Mutating a minibinder against a bacterial DUF2829 domain-containing protein

The target was a bacterial DUF2829 domain-containing protein, possibly just one domain of it.

Target sequence: MNKSVSKRNVAGYEGYVSWLPEAVFEKIYEEIKPAHDGFCFGQALRRLALGDCVQRRGWNGKGMHLFLVHGNAVNQALYNYLDDPDNTKHNTSVRDAIYMLTADNQLVPWVASQDDLLAKDWVVVD

Starting binder: SKEKEEEMKEIREKIKDYEKVIKFLKEELKNEDLSKEERKQKKPLIRIFEVFIKQTEKDLEKLEKE

Folding the sequences together gives this model.
């Protein structure tokens, strides 16, 4: 058996085993926390899917938050209000996407950084 | 160029269409018969179309400067 193959497998097993117990502990502990405490991005994503807006406590911009755009609602509004039954002018399918409202009241598509994905200071906003 | 002018015209038409959608949404939100749930669904759409307008305006500005 090749030693580098064993190290790769052992590293995978060691990383997997070592990581899995800690990950389970952290998820259980976060679910016990009061709702006003910061939570991980996994819970932030669940809150976004439910229609809530979320932000990081570390964001220093007043009113900065994320929300999920439901693409089918946008597409239905385009169809309903522009009266284009063949949908030839606006045959643009909008997909679900997360947007950020910036501090200067601009909406921009949001791309998560590694810091955002690993953050535990997510909270729900109004 | 002719092709640039036509592209700019198409982009301006998109902006006008998005403005039209926003106008209709605002008029519907003035309707006293809308339920609270309908209002919750329609208000965020206005902001989404405002985003589309701003992004489309940036596209137009970029094209004008080429």
């Amino acid at each position: 058996m090749n030693k580098s193959v064993s190290k790769r497998n052992v590293a995978g097993y060691e990383g997997y085993v070592s990581w899995l117990p800690e990950a389970v502990f952290e998820k259980i502990y976060e679910e016990i926390k009061p709702a006003h405490d910061g939570f991980c991005f996994g819970q932030a994503l669940r809150r976004l899917a439910l229609g809530d807006c979320v932000q990081r406590r570390g964001w220093n911009g007043k009113g900065m938050h994320l929300f999920l755009v439901h693409g089918n609602a946008v597409n239905q509004a385009l169809y309903n209000y522009l009266d284009d039954p063949d949908n030839t002018k606006h045959n643009t399918s909008v997909r679900d996407a997360i947007y950020m409202l910036t501090a200067d009241n601009q909406l921009v598509p949001w791309v998560a950084s590694q810091d955002d994905l690993l953050a535990k200071d997510w909270v729900v906003v109004d | 160029s002719k092709e640039k002018e036509e592209e700019m015209k198409e982009i301006r038409e998109k902006i006008k269409d998005y403005e039209k959608v926003i106008k209709f949404l605002k008029e519907e939100l003035k309707n006293e018969d809308l339920s609270k749930e309908e209002r919750k669904q329609k208000k965020p759409l206005i902001r989404i179309f405002e985003v589309f307008i701003k992004q489309t305006e940036k596209d137009l500005e970029k094209l004008e400067k080429e």

Every structure and outcome below came from computation, so better and worse refer to predictions rather than measured affinities.

The first design tried F49A, and predicted binding dropped sharply. Binder F49, on helix 2, had rested against target V74, A77 and L78. With alanine there, the model could not place the binder reliably, probably because a methyl group left that hydrophobic patch uncovered.

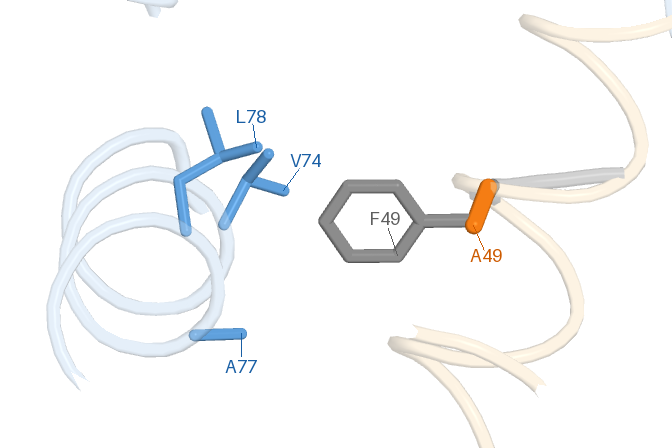
F49A laid onto the earlier pose near target V74, A77 and L78, with the old side chain gray, the new one orange and target residues blue. The close-ups each come from a single predicted structure, whose polar contacts are dashed; the description keeps to bonds found in a majority of the models.

The D17F variant was predicted to bind less favorably than the starting design. Binder D17, on helix 1, had touched target L82 and H90 and hydrogen-bonded to the histidine. A phenylalanine side chain cannot make that bond, which may be why no dependable binding arrangement emerged.

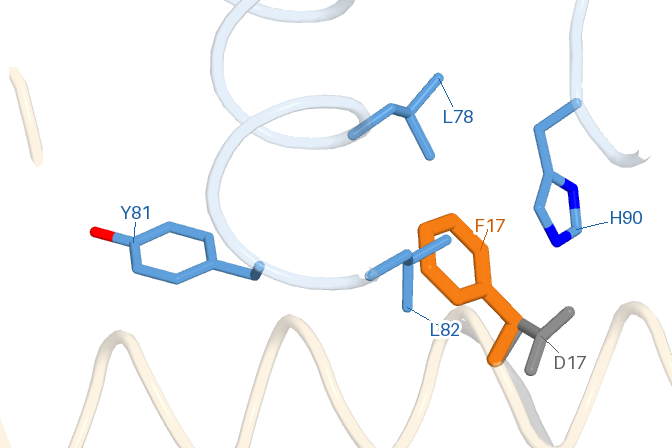
D17F laid onto the earlier pose, with target L78, Y81, L82 and H90.

My read on Q41E: probably a large gain in predicted affinity. Binder Q41, on helix 2, had no consistent partner, whereas glutamate sat against target A73. Its neighbors engaged too: binder K40 met target L50, binder P44 met target G51, and binder K43 formed a salt bridge with target D52. The benefit seemed to come from this whole stretch seating better. Q41E was carried forward.

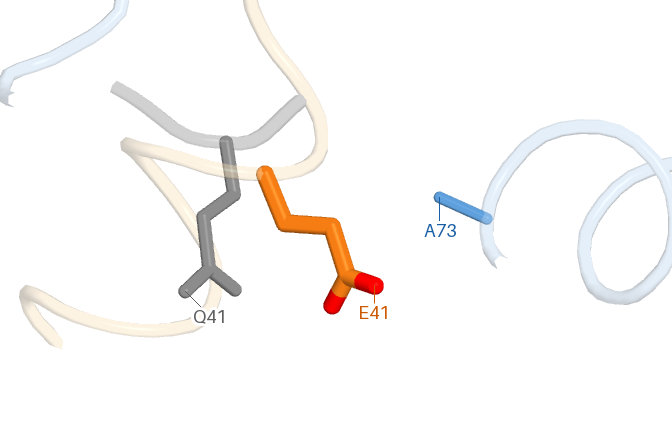
Q41E beside target A73, with the old binder laid onto the new pose.

With E28I, binding fell steeply, per the model. Binder E28, on helix 1, had both leaned on target Y81 and hydrogen-bonded to it. Isoleucine left the binder's placement uncertain, suggesting that the tyrosine needed a polar partner here.

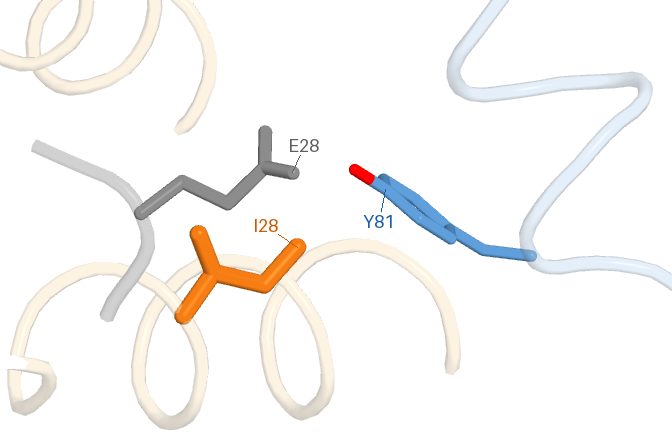
E28I beside target Y81.

The V51A variant was computed to bind less favorably than the best design so far. Binder position 51, on helix 2, still touched target L107, and binder F52 now reached that leucine too. However, binder K43 lost its salt bridge to target D52, and binder P44 left target G51 and F67. Valine's extra bulk may have helped hold the helix at a suitable angle.

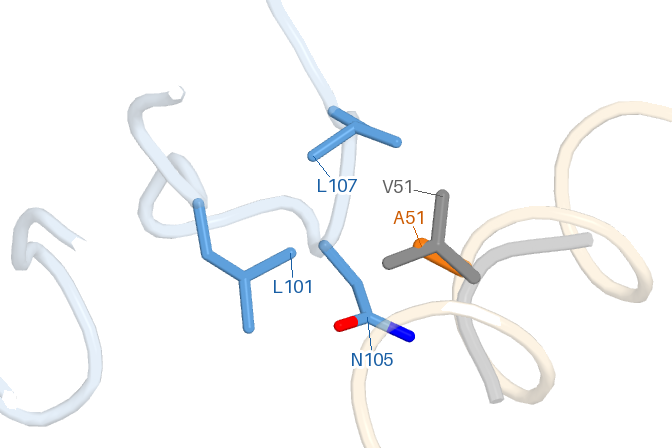
V51A with target L101, N105 and L107.

For D17E, my read was a large loss in expected affinity. In the best design so far, binder D17 had a salt bridge to target K89 as well as its contacts with target L82 and H90. Glutamate kept the charge but gave no trustworthy complex. Together with D17F, this suggested that aspartate's short reach mattered along with its polarity.

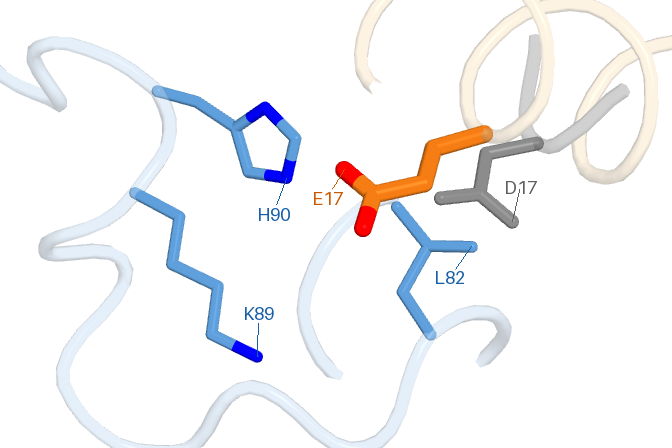
D17E with target L82, K89 and H90.

The next design tried L25I, and computed binding dropped. Both side chains touched target Y81 from binder helix 1, but over on helix 2, binder P44 lost target G51 and L68. Branching closer to the backbone may have shifted the helices, though the local contacts did not explain the result.

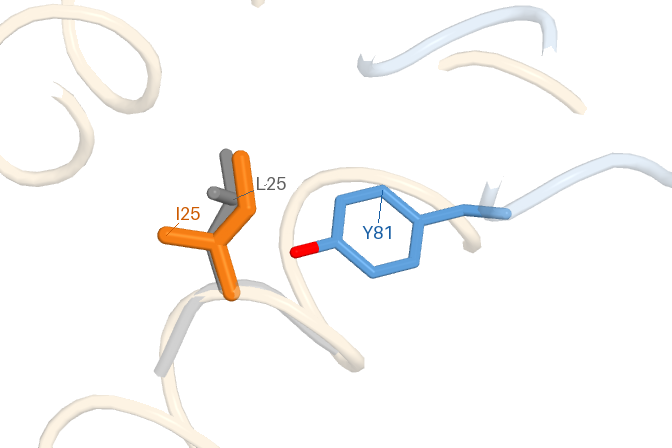
L25I beside target Y81.

In complex with the target, the V21L variant was predicted to bind less well than the best design so far. Binder V21, on helix 1, had contacted target Y81 and L82, and leucine added target A77 and L78. Meanwhile, binder D17 lost its salt bridge to target K89, binder Y18 lost target L78, and binder K20 lost target L82. The larger side chain apparently gained contacts at its neighbors' expense.

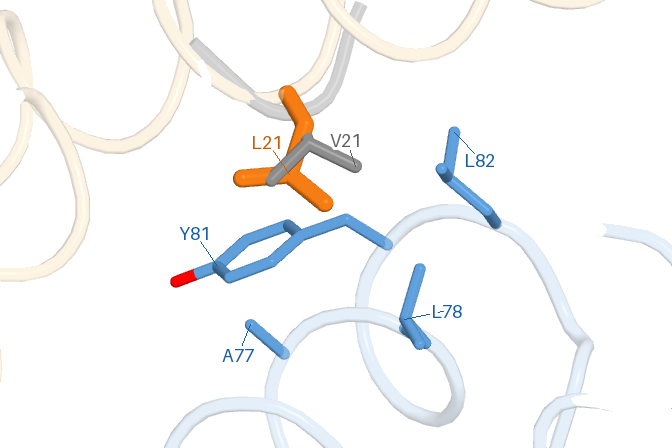
V21L with target A77, L78, Y81 and L82.

My take on E28F: probably a large loss in modelled affinity. A ring might in principle stack on target Y81, but this one removed the hydrogen bond from binder E28, and the model found no convincing placement. As with isoleucine, hydrophobic surface seemed a poor substitute for that bond.

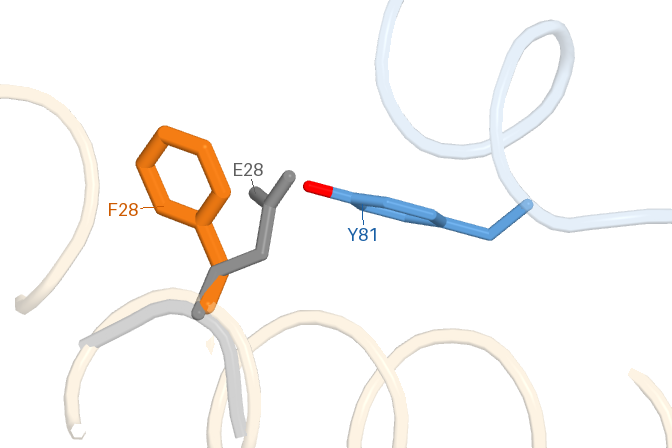
E28F laid onto the earlier pose, beside target Y81.

R47K was tried, and binding weakened, per the model. In the best design so far, binder R47, on helix 2, lay against target C53, H65 and F67. Lysine only grazed target N105 and L107, while binder K43 lost its salt bridge and binder P44 lost target G51 and L68. Positive charge alone appeared insufficient.

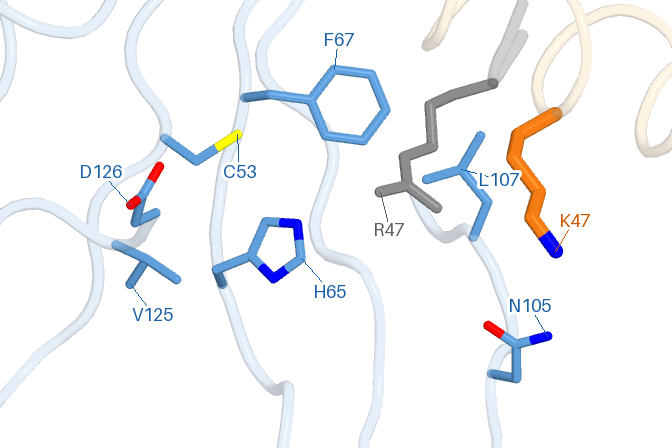
R47K with target C53, H65, F67, N105 and L107.

Simulations predicted that the R47I variant would bind less favorably than the best design so far. Isoleucine touched target L101 instead of arginine's partners, and binder K40, K43 and P44 lost target L50, D52 and G51, respectively. Both replacements pointed to a role for arginine's long reach and flat guanidinium group, which suits aromatic neighbors.

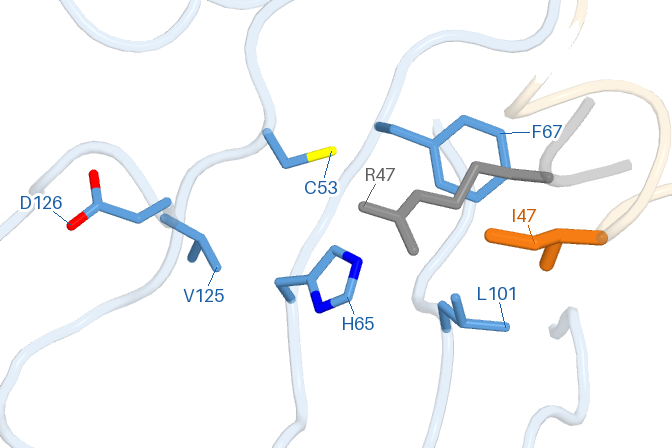
R47I with target C53, H65, F67 and L101.

I read E41R as a large loss in predicted affinity. Binder E41 had touched target A73, but arginine found no lasting partner, and the contacts that binder K40, K43 and P44 had gained with Q41E disappeared. Since glutamate outdid both glutamine and arginine, negative charge probably helped, although contact with an alanine did not explain why.

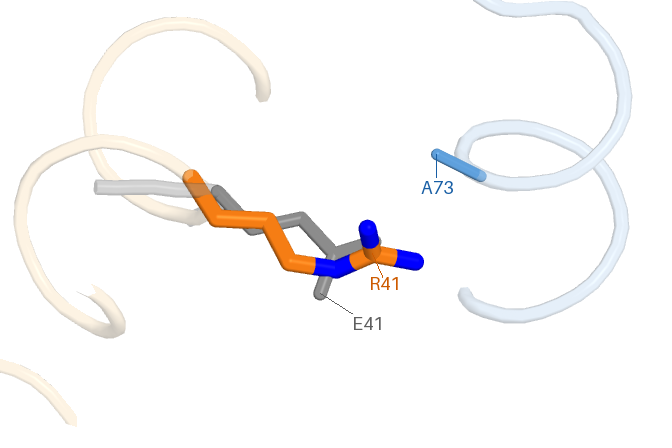
E41R beside target A73, with the old binder laid onto the new pose.

With I48V, binding rose, per the model. On binder helix 2, valine kept isoleucine's contacts with target V69 and L107, while elsewhere binder Y18 lost target L78. The smaller side chain may have fitted this hydrophobic spot more comfortably, but the contacts showed no clear cause. Q41E+I48V became the best design so far.

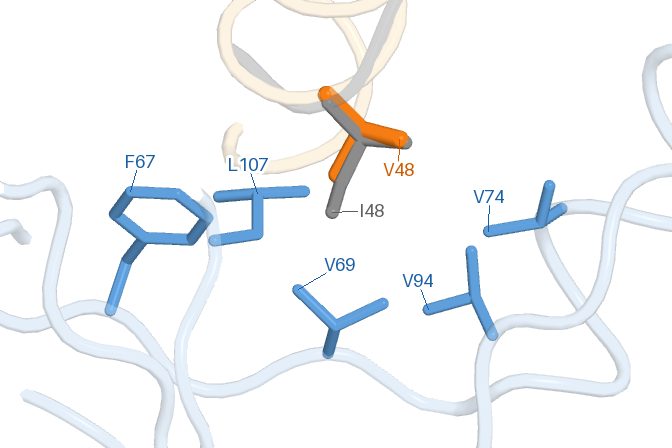
I48V with target F67, V69, V74, V94 and L107.

The P44N variant was predicted to bind far less favorably than the best design so far. Binder P44, on helix 2, had nestled against target G51, F67 and L68, and asparagine kept only F67. Binder Y18 regained target L78, but binder K40, K43 and V48 lost target L50, D52 and L107, respectively. Proline is often unwelcome in helices, yet its compact nonpolar ring seemed to suit this surface.

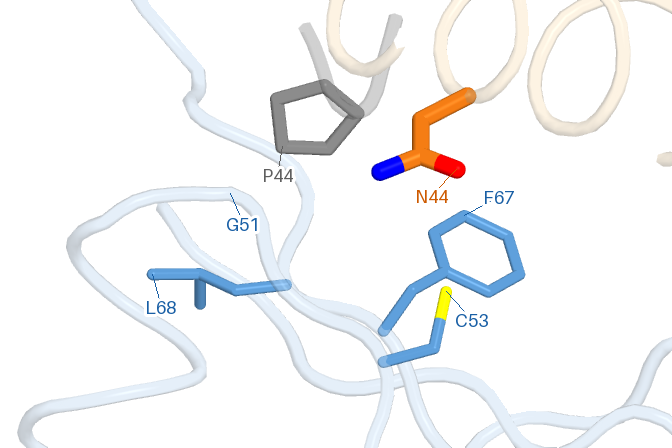
P44N with target G51, C53, F67 and L68.

My read on Q55N: probably no real difference in computed affinity. Either amide on binder helix 2 only brushed target N105 and Q106, consistent with a position at the interface's edge. Binder Y18 picked up target L78 and binder K20 formed a salt bridge with target D83, without a net benefit. The mutation was not kept.

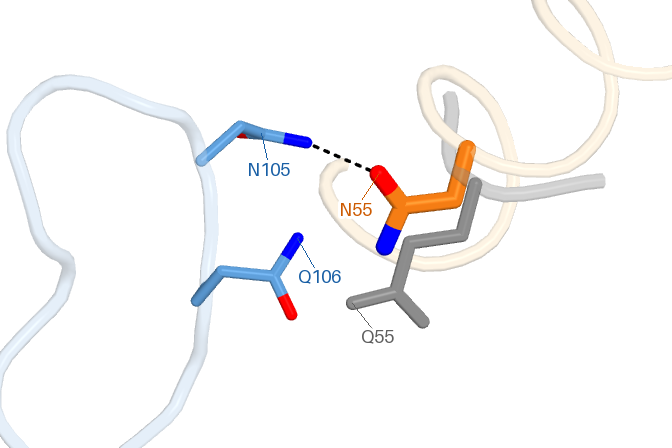
Q55N with target N105 and Q106.

Another design tried K42L, and predicted binding fell sharply. Binder K42, on helix 2, had made only glancing contact with target Y81, and leucine made no consistent contact at all. That hardly explained so large a loss, though lysine may have supported the polar surroundings of the tyrosine.

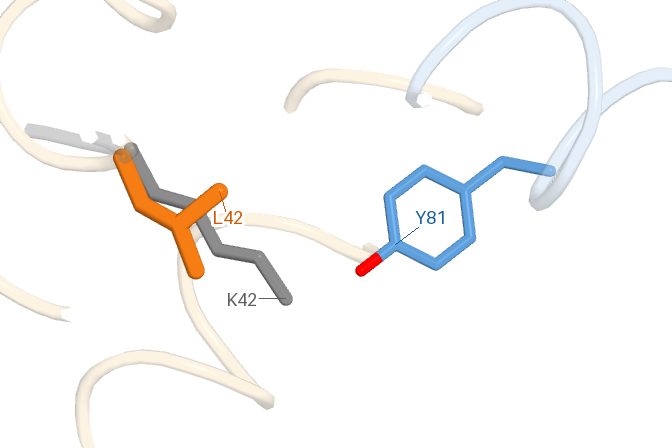
K42L beside target Y81.

In the modelled complex, E28D bound more favorably than the best design so far. Aspartate on binder helix 1 preserved both the contact and the hydrogen bond with target Y81. Unlike isoleucine and phenylalanine, it retained the carboxylate, and its shorter side chain perhaps held that group more steadily. The mutation was kept.

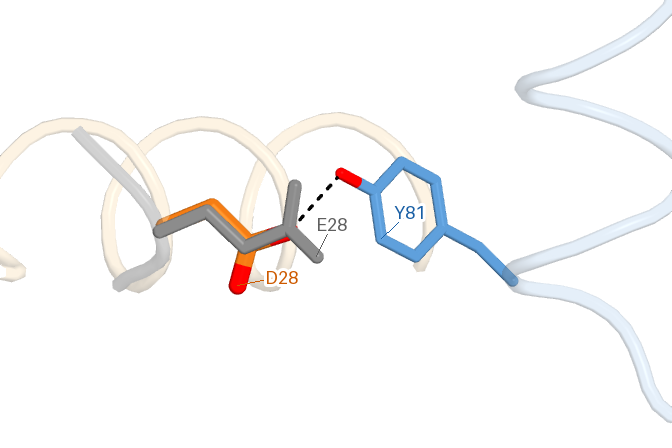
E28D beside target Y81.

The best design overall was E28D+Q41E+I48V, with a confidently modelled interface and far better predicted binding than the start.

Final binder: SKEKEEEMKEIREKIKDYEKVIKFLKEDLKNEDLSKEERKEKKPLIRVFEVFIKQTEKDLEKLEKE

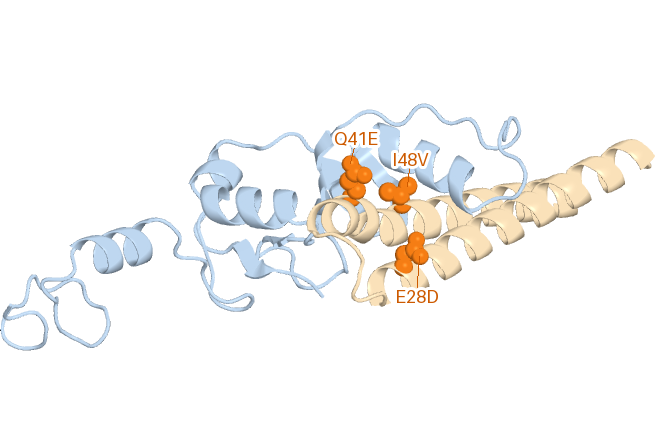
The final complex, with the target pale blue, the binder pale orange and the side chains changed by E28D+Q41E+I48V as orange spheres.

On binder helix 1, the predictions favored short acidic side chains flanking a hydrophobic middle. Binder D17 hydrogen-bonded to target H90 and binder D28 to target Y81, while binder V21, F24 and L25 gathered around that same tyrosine.

On binder helix 2, they favored a large aromatic at position 49 against target V74, A77 and L78, valines at 48 and 51 against target L107, and proline at 44 against target G51, F67 and L68. They also favored glutamate at binder position 41, which came with the salt bridge from binder K43 to target D52. In the final model, binder K42 hydrogen-bonded to target Y81, and binder R47 to target H65 and the backbone of target D126.

The changes to avoid in the binder, by these predictions, were hydrophobic replacements at 17, 28, 42 or 47, alanine at 49 or 51, arginine at 41 and asparagine at 44. Even the conservative D17E, V21L, L25I and R47K lowered modelled binding, so this target appeared sensitive to side-chain length and shape as well as chemical class.